The target is the RNA polymerase sigma-70 region 2 domain-containing protein from Ruminococcus gnavus.

Target sequence: MMSKDTDDIKLIKKAIRGNSTAYGYLIEKHRTYLYKMAFLYTKNEQDALDVVGDTVLKGYLQIKTRLCFRHGLHEC

Starting nanobody, numbered sequentially like the target: EVQLVESGGGLVQAGGSLRLSCVASGITLSGNLLAWYRQPPGNERDWVATILLGFTSYADSVKGRFTVSRDNAKNTLYLQMNSLEPEDTATYYCWDDDNGIWGQGTLVTVSS

Backbone model:
């Protein structure tokens, strides 16, 4: 019963630390929801897919930028 | 040893197509955030495309013409380039964000 929530927590911890694989798997679990939300705004299947891709990858870059500032890395 | 090696560049006529490959050794690409960048002669290195699992994103200048993909079994990242224009002339580099490494680049020259 609790293993799905435990798996998500483990993936979230890894993703927050900048692990792109964990981030990808976490977001993959929510692909249908993300597509539905994007489709509500775009009303076009291909545009919704493009929005999801851009959003997912910008989200990862936000995590990575935060980690660089915390470790004093300016060339991120 | 850990490295990324691009191949498939060359001279092509405008309107033509090329497929670039980036083969990794010493690391596994599966699940990593991977990208293509390009550096036109005398210019900065510009982002072209990114892939993470089934998610992709493209620079506006290449949307509809370029397709990024990967083959996990071959540990290879691809860039299919169609409808090439002279402005696509550049050295193309693959990037593995998880490992923070660049390939050596492969030159693409598009003649008019």
């Amino acid at each position: 019963m609790m293993s799905k929530d435990t798996d998500d927590i483990k993936l979230i911890k890894k993703a927050i630390r900048g692990n792109s694989t964990a981030y990808g798997y976490l977001i993959e679990k929510h692909r249908t929801y993300l597509y539905k939300m994007a489709f509500l705004y775009t009303k076009n299947e291909q545009d919704a897919l493009d929005v999801v891709g851009d959003t997912v990858l910008k989200g990862y870059l936000q995590i990575k930028t935060r980690l660089c500032f915390r470790h004093g890395l300016h060339e991120c | 040893e850990v490295q990324l090696v691009e191949s498939g560049g060359g001279l092509v006529q405008a309107g033509g197509s090329l497929r670039l490959s980036c083969v990794a050794s010493g690391i596994t690409l599966s699940g990593n955030l991977l990208a293509w960048y390009r550096q036109p002669p005398g210019n900065e290195r510009d982002w072209v495309a990114t892939i993470l699992l089934g998610f992709t994103s493209y620079a506006d200048s290449v949307k509809g013409r370029f397709t990024v993909s990967r083959d996990n079994a071959k540990n290879t990242l691809y860039l299919q380039m169609n409808s090439l224009e002279p402005e696509d002339t550049a050295t193309y580099y693959c990037w593995d964000d998880d490992n923070g490494i660049w390939g050596q680049g492969t030159l693409v020259t598009v003649s008019s």

All structures and all effects of substitutions described here are computed predictions, not measurements.

The first variant, L33F, leaves predicted affinity essentially unchanged. In the starting design, this CDR1 leucine rests against target Y60, and its backbone forms a hydrogen bond to target S20. Phenylalanine keeps the Y60 contact and reaches target L57, but the hydrogen bond is lost. The gain and loss may cancel, and the starting design remains the incumbent, the best design so far and the basis for the next variant.

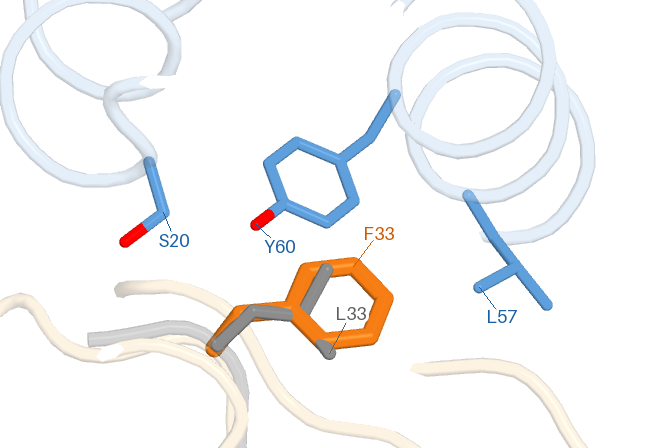
L33F near target S20, L57 and Y60, with the old side chain in gray, the new one in orange and target residues in blue. The close-ups each come from a single predicted structure, whose polar contacts are dashed; only those that persist from model to model count as bonds in the text.

Combining L53Q and S57H in CDR2 decreases predicted affinity. Binder L53 lies against target G24 and Y25, while binder S57 hydrogen bonds to target D54 and touches target L57. The model cannot place this variant with confidence, so its new contacts are unknown. A more polar residue at 53 or a bulkier one at 57 could be responsible.

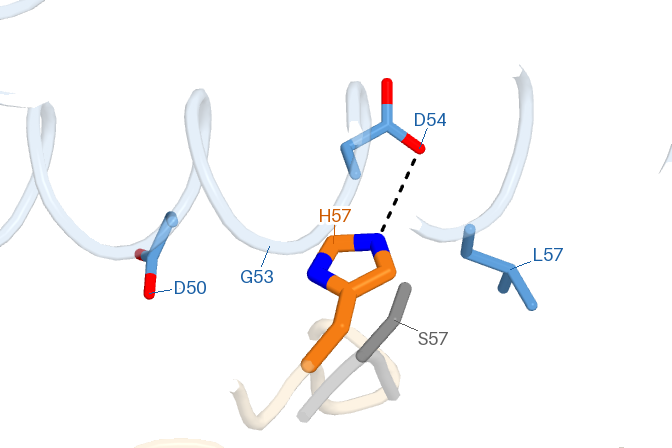
S57H alongside target D50, G53, D54 and L57.

With G54E and S57N, the nanobody is less likely to bind, by the model. Binder G54 only grazes target R31, and although glutamate could in principle pair with that arginine, no reliable pose emerges. The loop may depend on glycine's flexibility, or asparagine may fail to reproduce serine's hydrogen bond to target D54.

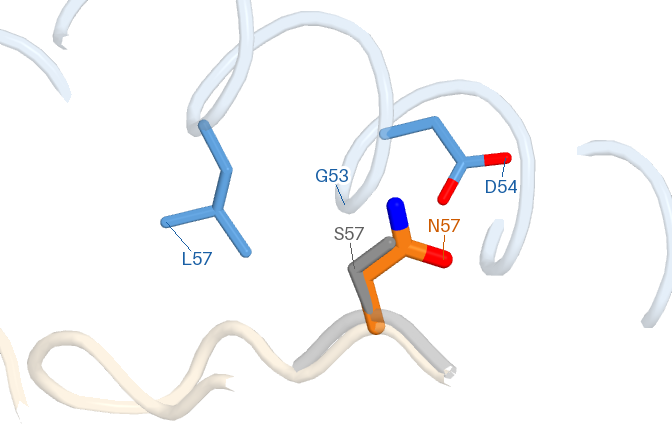
S57N, overlaid on the incumbent's pose, with target G53, D54 and L57.

The pairing of L52F and F55Y is computed to be unfavorable. Binder L52 nestles among target S20, Y23, G24 and L57, and binder F55 among target I27, E28, R31, V52 and V56. Both substitutions add bulk to sites that may already be full, and tyrosine brings a hydroxyl toward several nonpolar side chains. The variant's placement is uncertain, and neither substitution can be singled out.

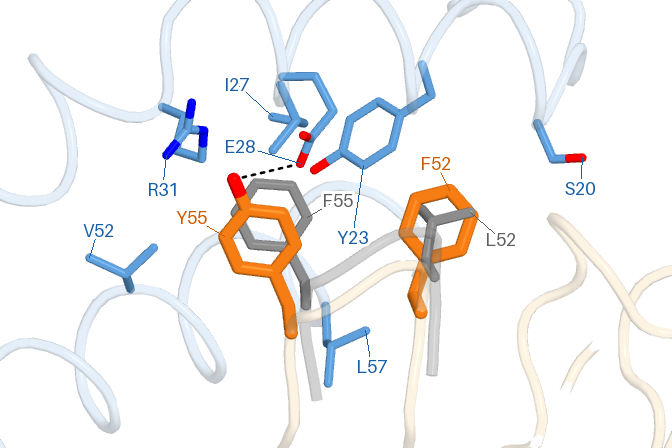
L52F and F55Y among target S20, Y23, I27, E28, R31, V52 and L57.

When F55Y comes with G31R, predicted affinity also decreases. Binder G31, in CDR1, uses its backbone to hydrogen bond with target T21, a close approach that a long arginine could obstruct. There is no dependable structure to check this against. Tyrosine at 55 is common to this variant and the previous one, which makes it a suspect without isolating its effect.

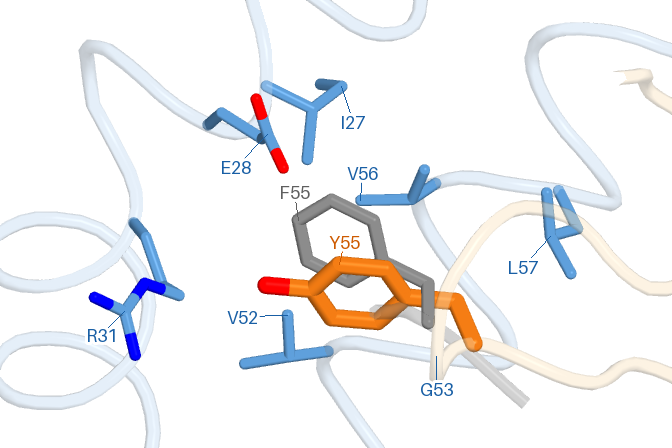
F55Y beside target I27, E28, R31, V52, G53, V56 and L57.

The single substitution G100Y, in CDR3, increases predicted affinity. Glycine makes no lasting contact with the target here, whereas tyrosine lies against target C68 and L73. An aromatic ring is a good partner for these nonpolar side chains, and it probably helps by covering surface that glycine leaves bare. This variant becomes the incumbent, so Y100 is carried forward.

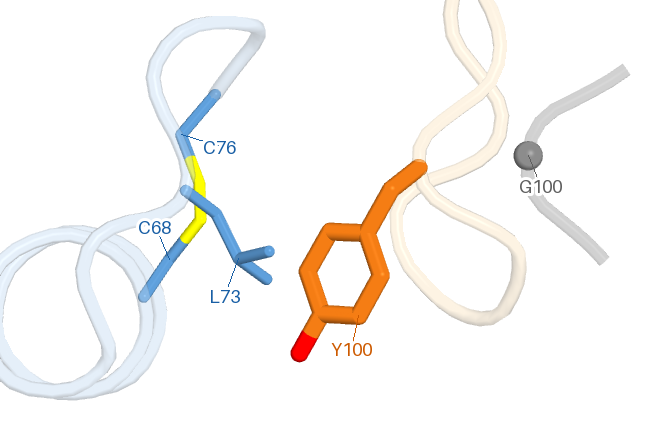
G100Y with target C68, L73 and C76.

Adding G31E and F55L makes the design much less likely to bind, by the model. In the incumbent, the backbone of binder G31 bonds to target T21, and binder F55 touches target L57 as well as its earlier neighbors. Leucine is hydrophobic but may cover too little of that patch, while glutamate could disturb the CDR1 backbone. The model settles on no clear arrangement for the pair.

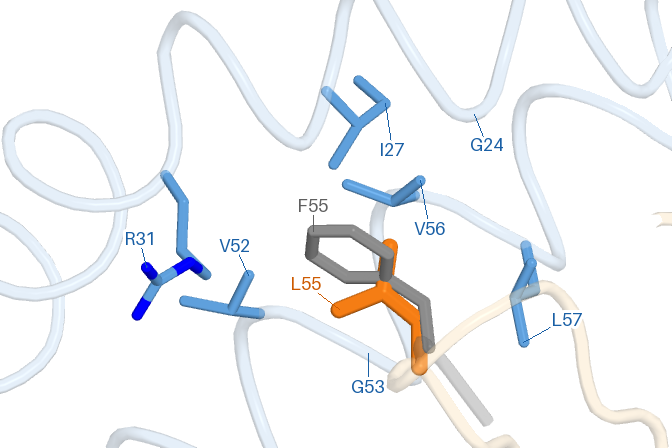
F55L near target G24, I27, R31, V52, G53, V56 and L57.

On its own, F55V sharply decreases predicted affinity. The phenylalanine spans two helical stretches of the target, with I27, E28 and R31 in one and V52, V56 and L57 in the other. Valine yields no trustworthy pose, and its short, branched side chain is probably unable to bridge them. Hydrophobic character alone does not appear to be enough at this position.

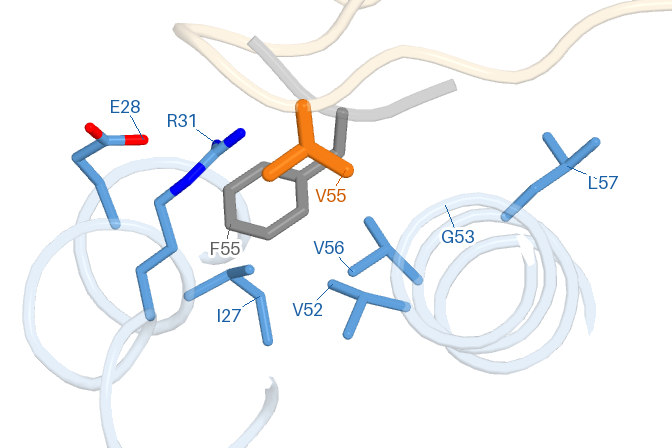
F55V amid target I27, E28, R31, V52, G53, V56 and L57.

L53V is computed to be strongly unfavorable. The binder's leucine covers target G24 and Y25, where the glycine's lack of a side chain leaves the helix surface open to a partner with enough reach. Valine is shorter and branches right beside the backbone, so it may fall short, although the modelled complex is too uncertain to show this.

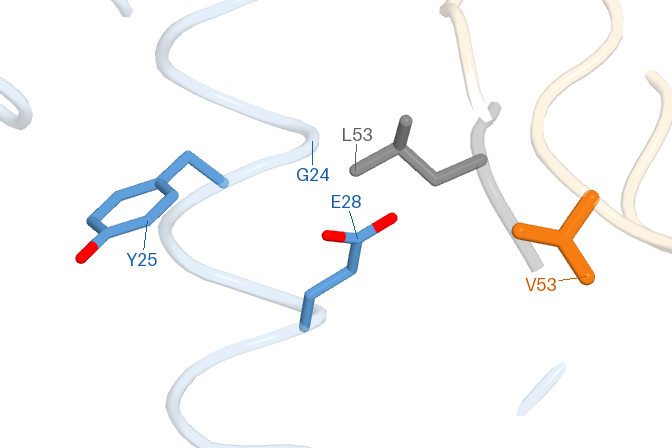
L53V next to target G24, Y25 and E28.

Predicted affinity decreases steeply with S57R. The binder's serine hydrogen bonds to target D54 while sitting close to target L57. Arginine complements aspartate in charge, yet the model finds no convincing way to dock this variant. Limited room is a plausible reason, and it would also fit the earlier variants that carry histidine or asparagine here, both larger than serine.

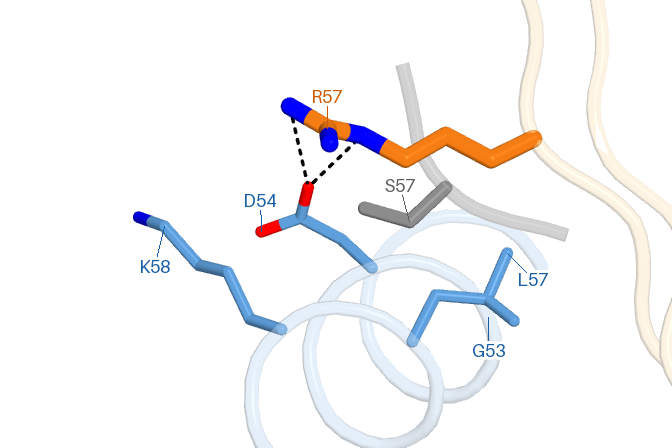
S57R with target G53, D54, L57 and K58.

A variant carrying L53R and D97T is far less likely to bind, by the model. Arginine puts a charge where leucine meets target G24 and Y25, and threonine removes the charge with which binder D97, in CDR3, forms a salt bridge to target K64. With no credible pose and both substitutions made at once, the loss cannot be divided between them.

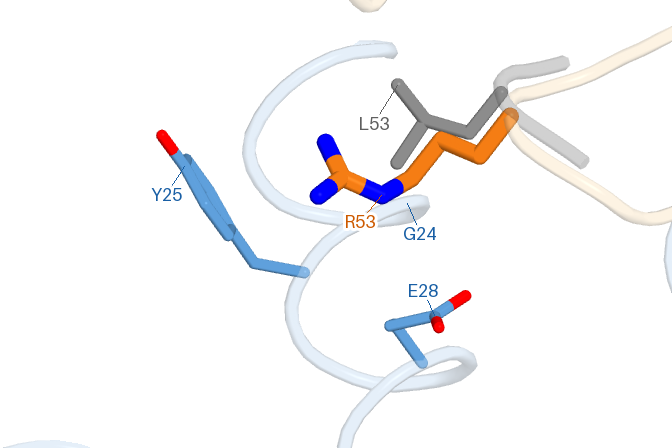
L53R beside target G24, Y25 and E28.

Together, F55V and Y100F are computed to be highly unfavorable. Phenylalanine at 100 retains a ring that could still meet target C68 and L73, but the variant's contacts cannot be read reliably. Because F55V alone already causes a large drop, losing the ring at 55 is a sufficient explanation, and little is learned about the hydroxyl of binder Y100.

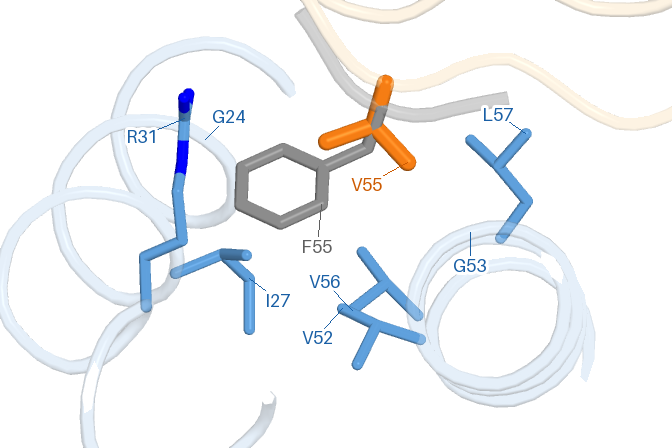
F55V among target G24, I27, R31, V52, G53, V56 and L57.

F55P brings a large decrease in predicted affinity. Proline gives up the broad ring that lies across target I27, V52, V56 and their neighbors, and it also restricts the backbone, which could reshape CDR2. No well-defined complex results. Like valine, it suggests that this site needs a side chain of phenylalanine's size.

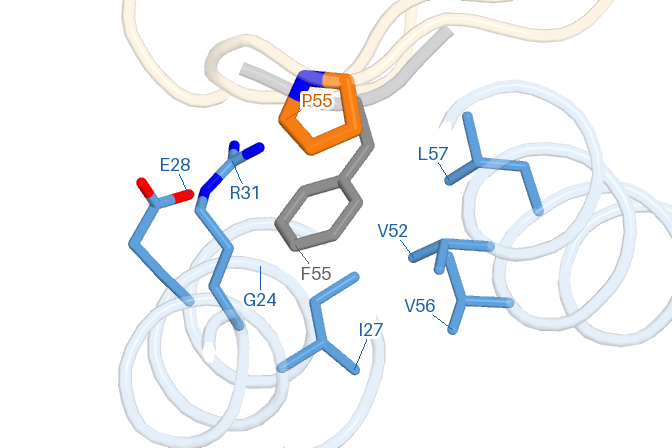
F55P, superimposed on the incumbent's pose, with target G24, I27, E28, R31, V52, V56 and L57.

With L53F, predicted affinity increases. Phenylalanine keeps leucine's contacts with target G24 and Y25 and extends to target T21 and E28, about a helical turn away on either side. Given the result for valine, the likely lesson is that a larger nonpolar side chain covers this helix face better. The new incumbent carries both F53 and Y100.

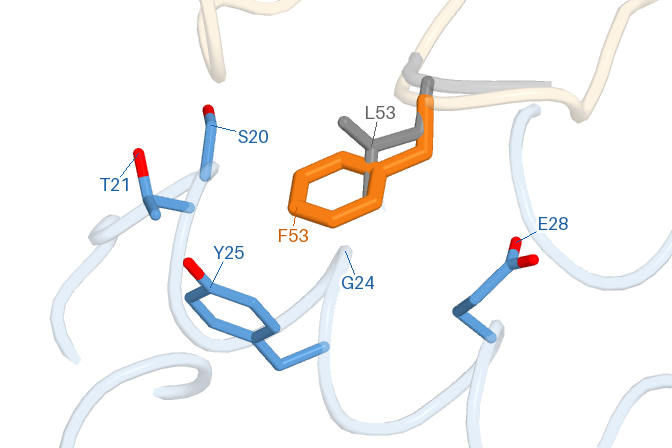
L53F alongside target S20, T21, G24, Y25 and E28.

The combination of Y58N and D97Q is computed to be strongly unfavorable. Binder Y58, in CDR2, only brushes target D54, and asparagine makes no consistent target contact. Glutamine at 97 trades the salt bridge to target K64 for contact with target L61. Elsewhere, binder G31 loses its hydrogen bonds to target T21, binder L52 leaves target S20, and binder L52 and D98 both gain contact with target Y60. These scattered changes suggest a shifted interface, perhaps because the tyrosine helps support CDR2.

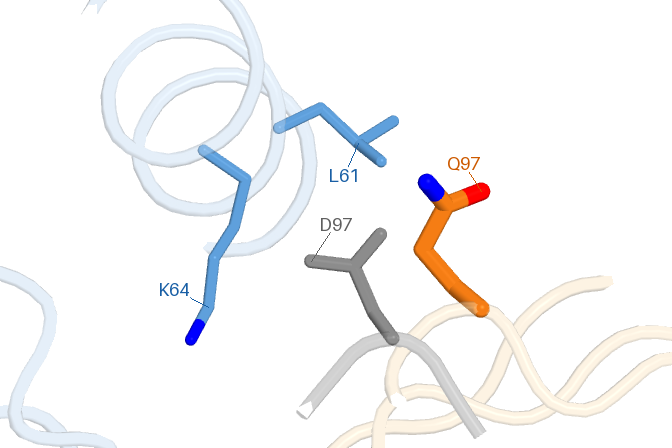
D97Q near target L61 and K64.

Pairing D97Q with N32L makes the nanobody more likely to bind, by the model. Binder Q97 again gives up the salt bridge, but here it rests against both target L61 and K64. In CDR1, N32 has only a marginal contact with target S20, and leucine has no stable target partner. Binder L33 gains contact with target K64, while binder G31 loses its bond to the backbone of target T21. These contacts do not clearly explain the gain, and neither substitution is tested alone, but D97Q is evidently acceptable with this partner. Both pass into the incumbent.

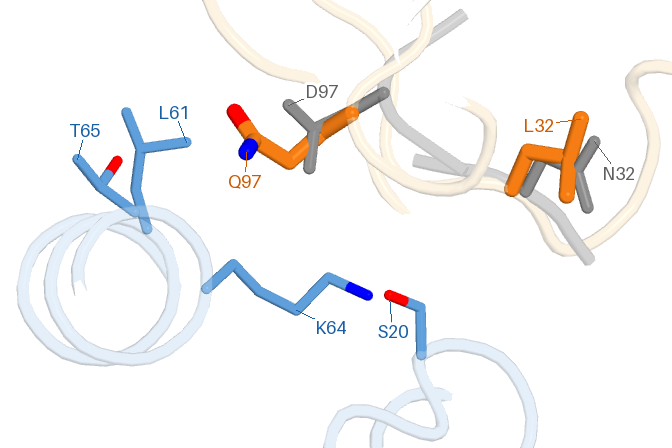
D97Q and N32L with target S20, L61, K64 and T65.

Introducing Q97E and Y100G decreases predicted affinity. Glutamate touches target L61 and K64 just as glutamine does, with no salt bridge appearing despite its charge. Glycine at 100 loses the contacts with target C68 and L73. That loss is the likelier cause, since it undoes a substitution that helps on its own, though Q97E may contribute.

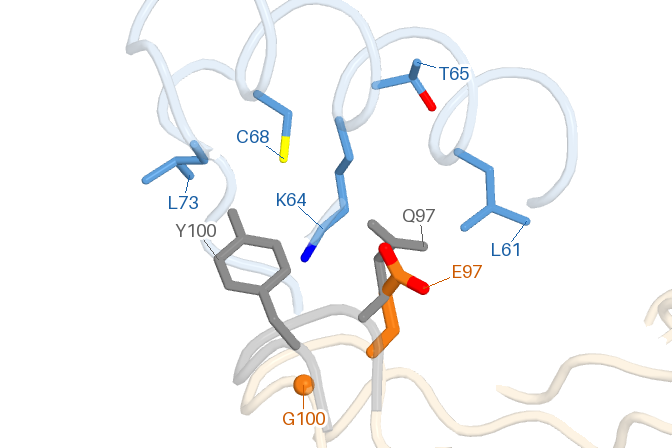
Q97E and Y100G near target L61, K64, T65, C68 and L73.

The best design overall carries N32L, L53F, D97Q and G100Y, and its predicted affinity is far higher than that of the starting nanobody, with a confidently modelled interface.

Final sequence: EVQLVESGGGLVQAGGSLRLSCVASGITLSGLLLAWYRQPPGNERDWVATILFGFTSYADSVKGRFTVSRDNAKNTLYLQMNSLEPEDTATYYCWDQDNYIWGQGTLVTVSS

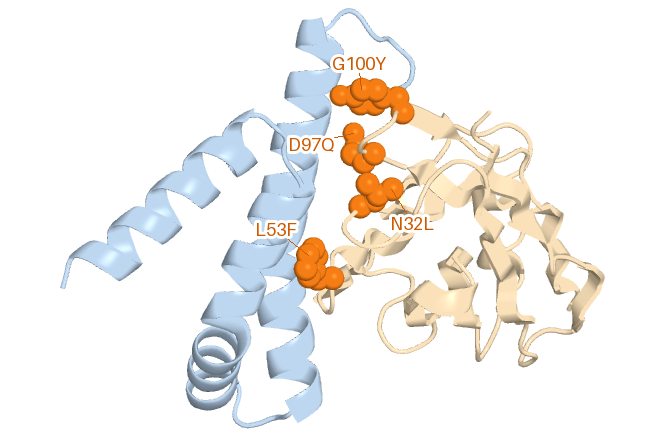
The whole final complex, with the target in pale blue, the binder in pale orange and the side chains that differ from the start as orange spheres.

Against this target, the predictions favor a CDR2 that lays large nonpolar side chains across the helices. Binder F55 covers the patch around target I27, V52 and V56, binder F53 follows the helix from target T21 to E28, and binder L52 sits against target Y23 and L57. Beside them, a small hydrogen-bonding serine at 57 suits target D54. In CDR3, the model prefers tyrosine to glycine at 100, where the ring meets target C68 and L73. Glutamine at 97 is favored together with leucine at 32, and in that design binder D98 supplies a salt bridge to target K64 and a hydrogen bond to target S20.

Other binder residues complete the modelled interface. G31 bonds to target T21 through its backbone, and L33, for which phenylalanine does about as well, meets target Y60. At untested positions, binder W47 lies against target K58 and L61, binder W95 touches target C76, binder W102 bonds to the backbone of target E75, and binder K63 pairs with target D54, though close to the like charge of target K58.

The predictions most clearly disfavor valine at binder position 53 or 55, proline at 55 and arginine at 57. Charged residues at 31, phenylalanine at 52, polar residues at 53, glutamate at 54, leucine or tyrosine at 55, histidine or asparagine at 57 and asparagine at 58 also merit caution, although each appears only alongside another substitution.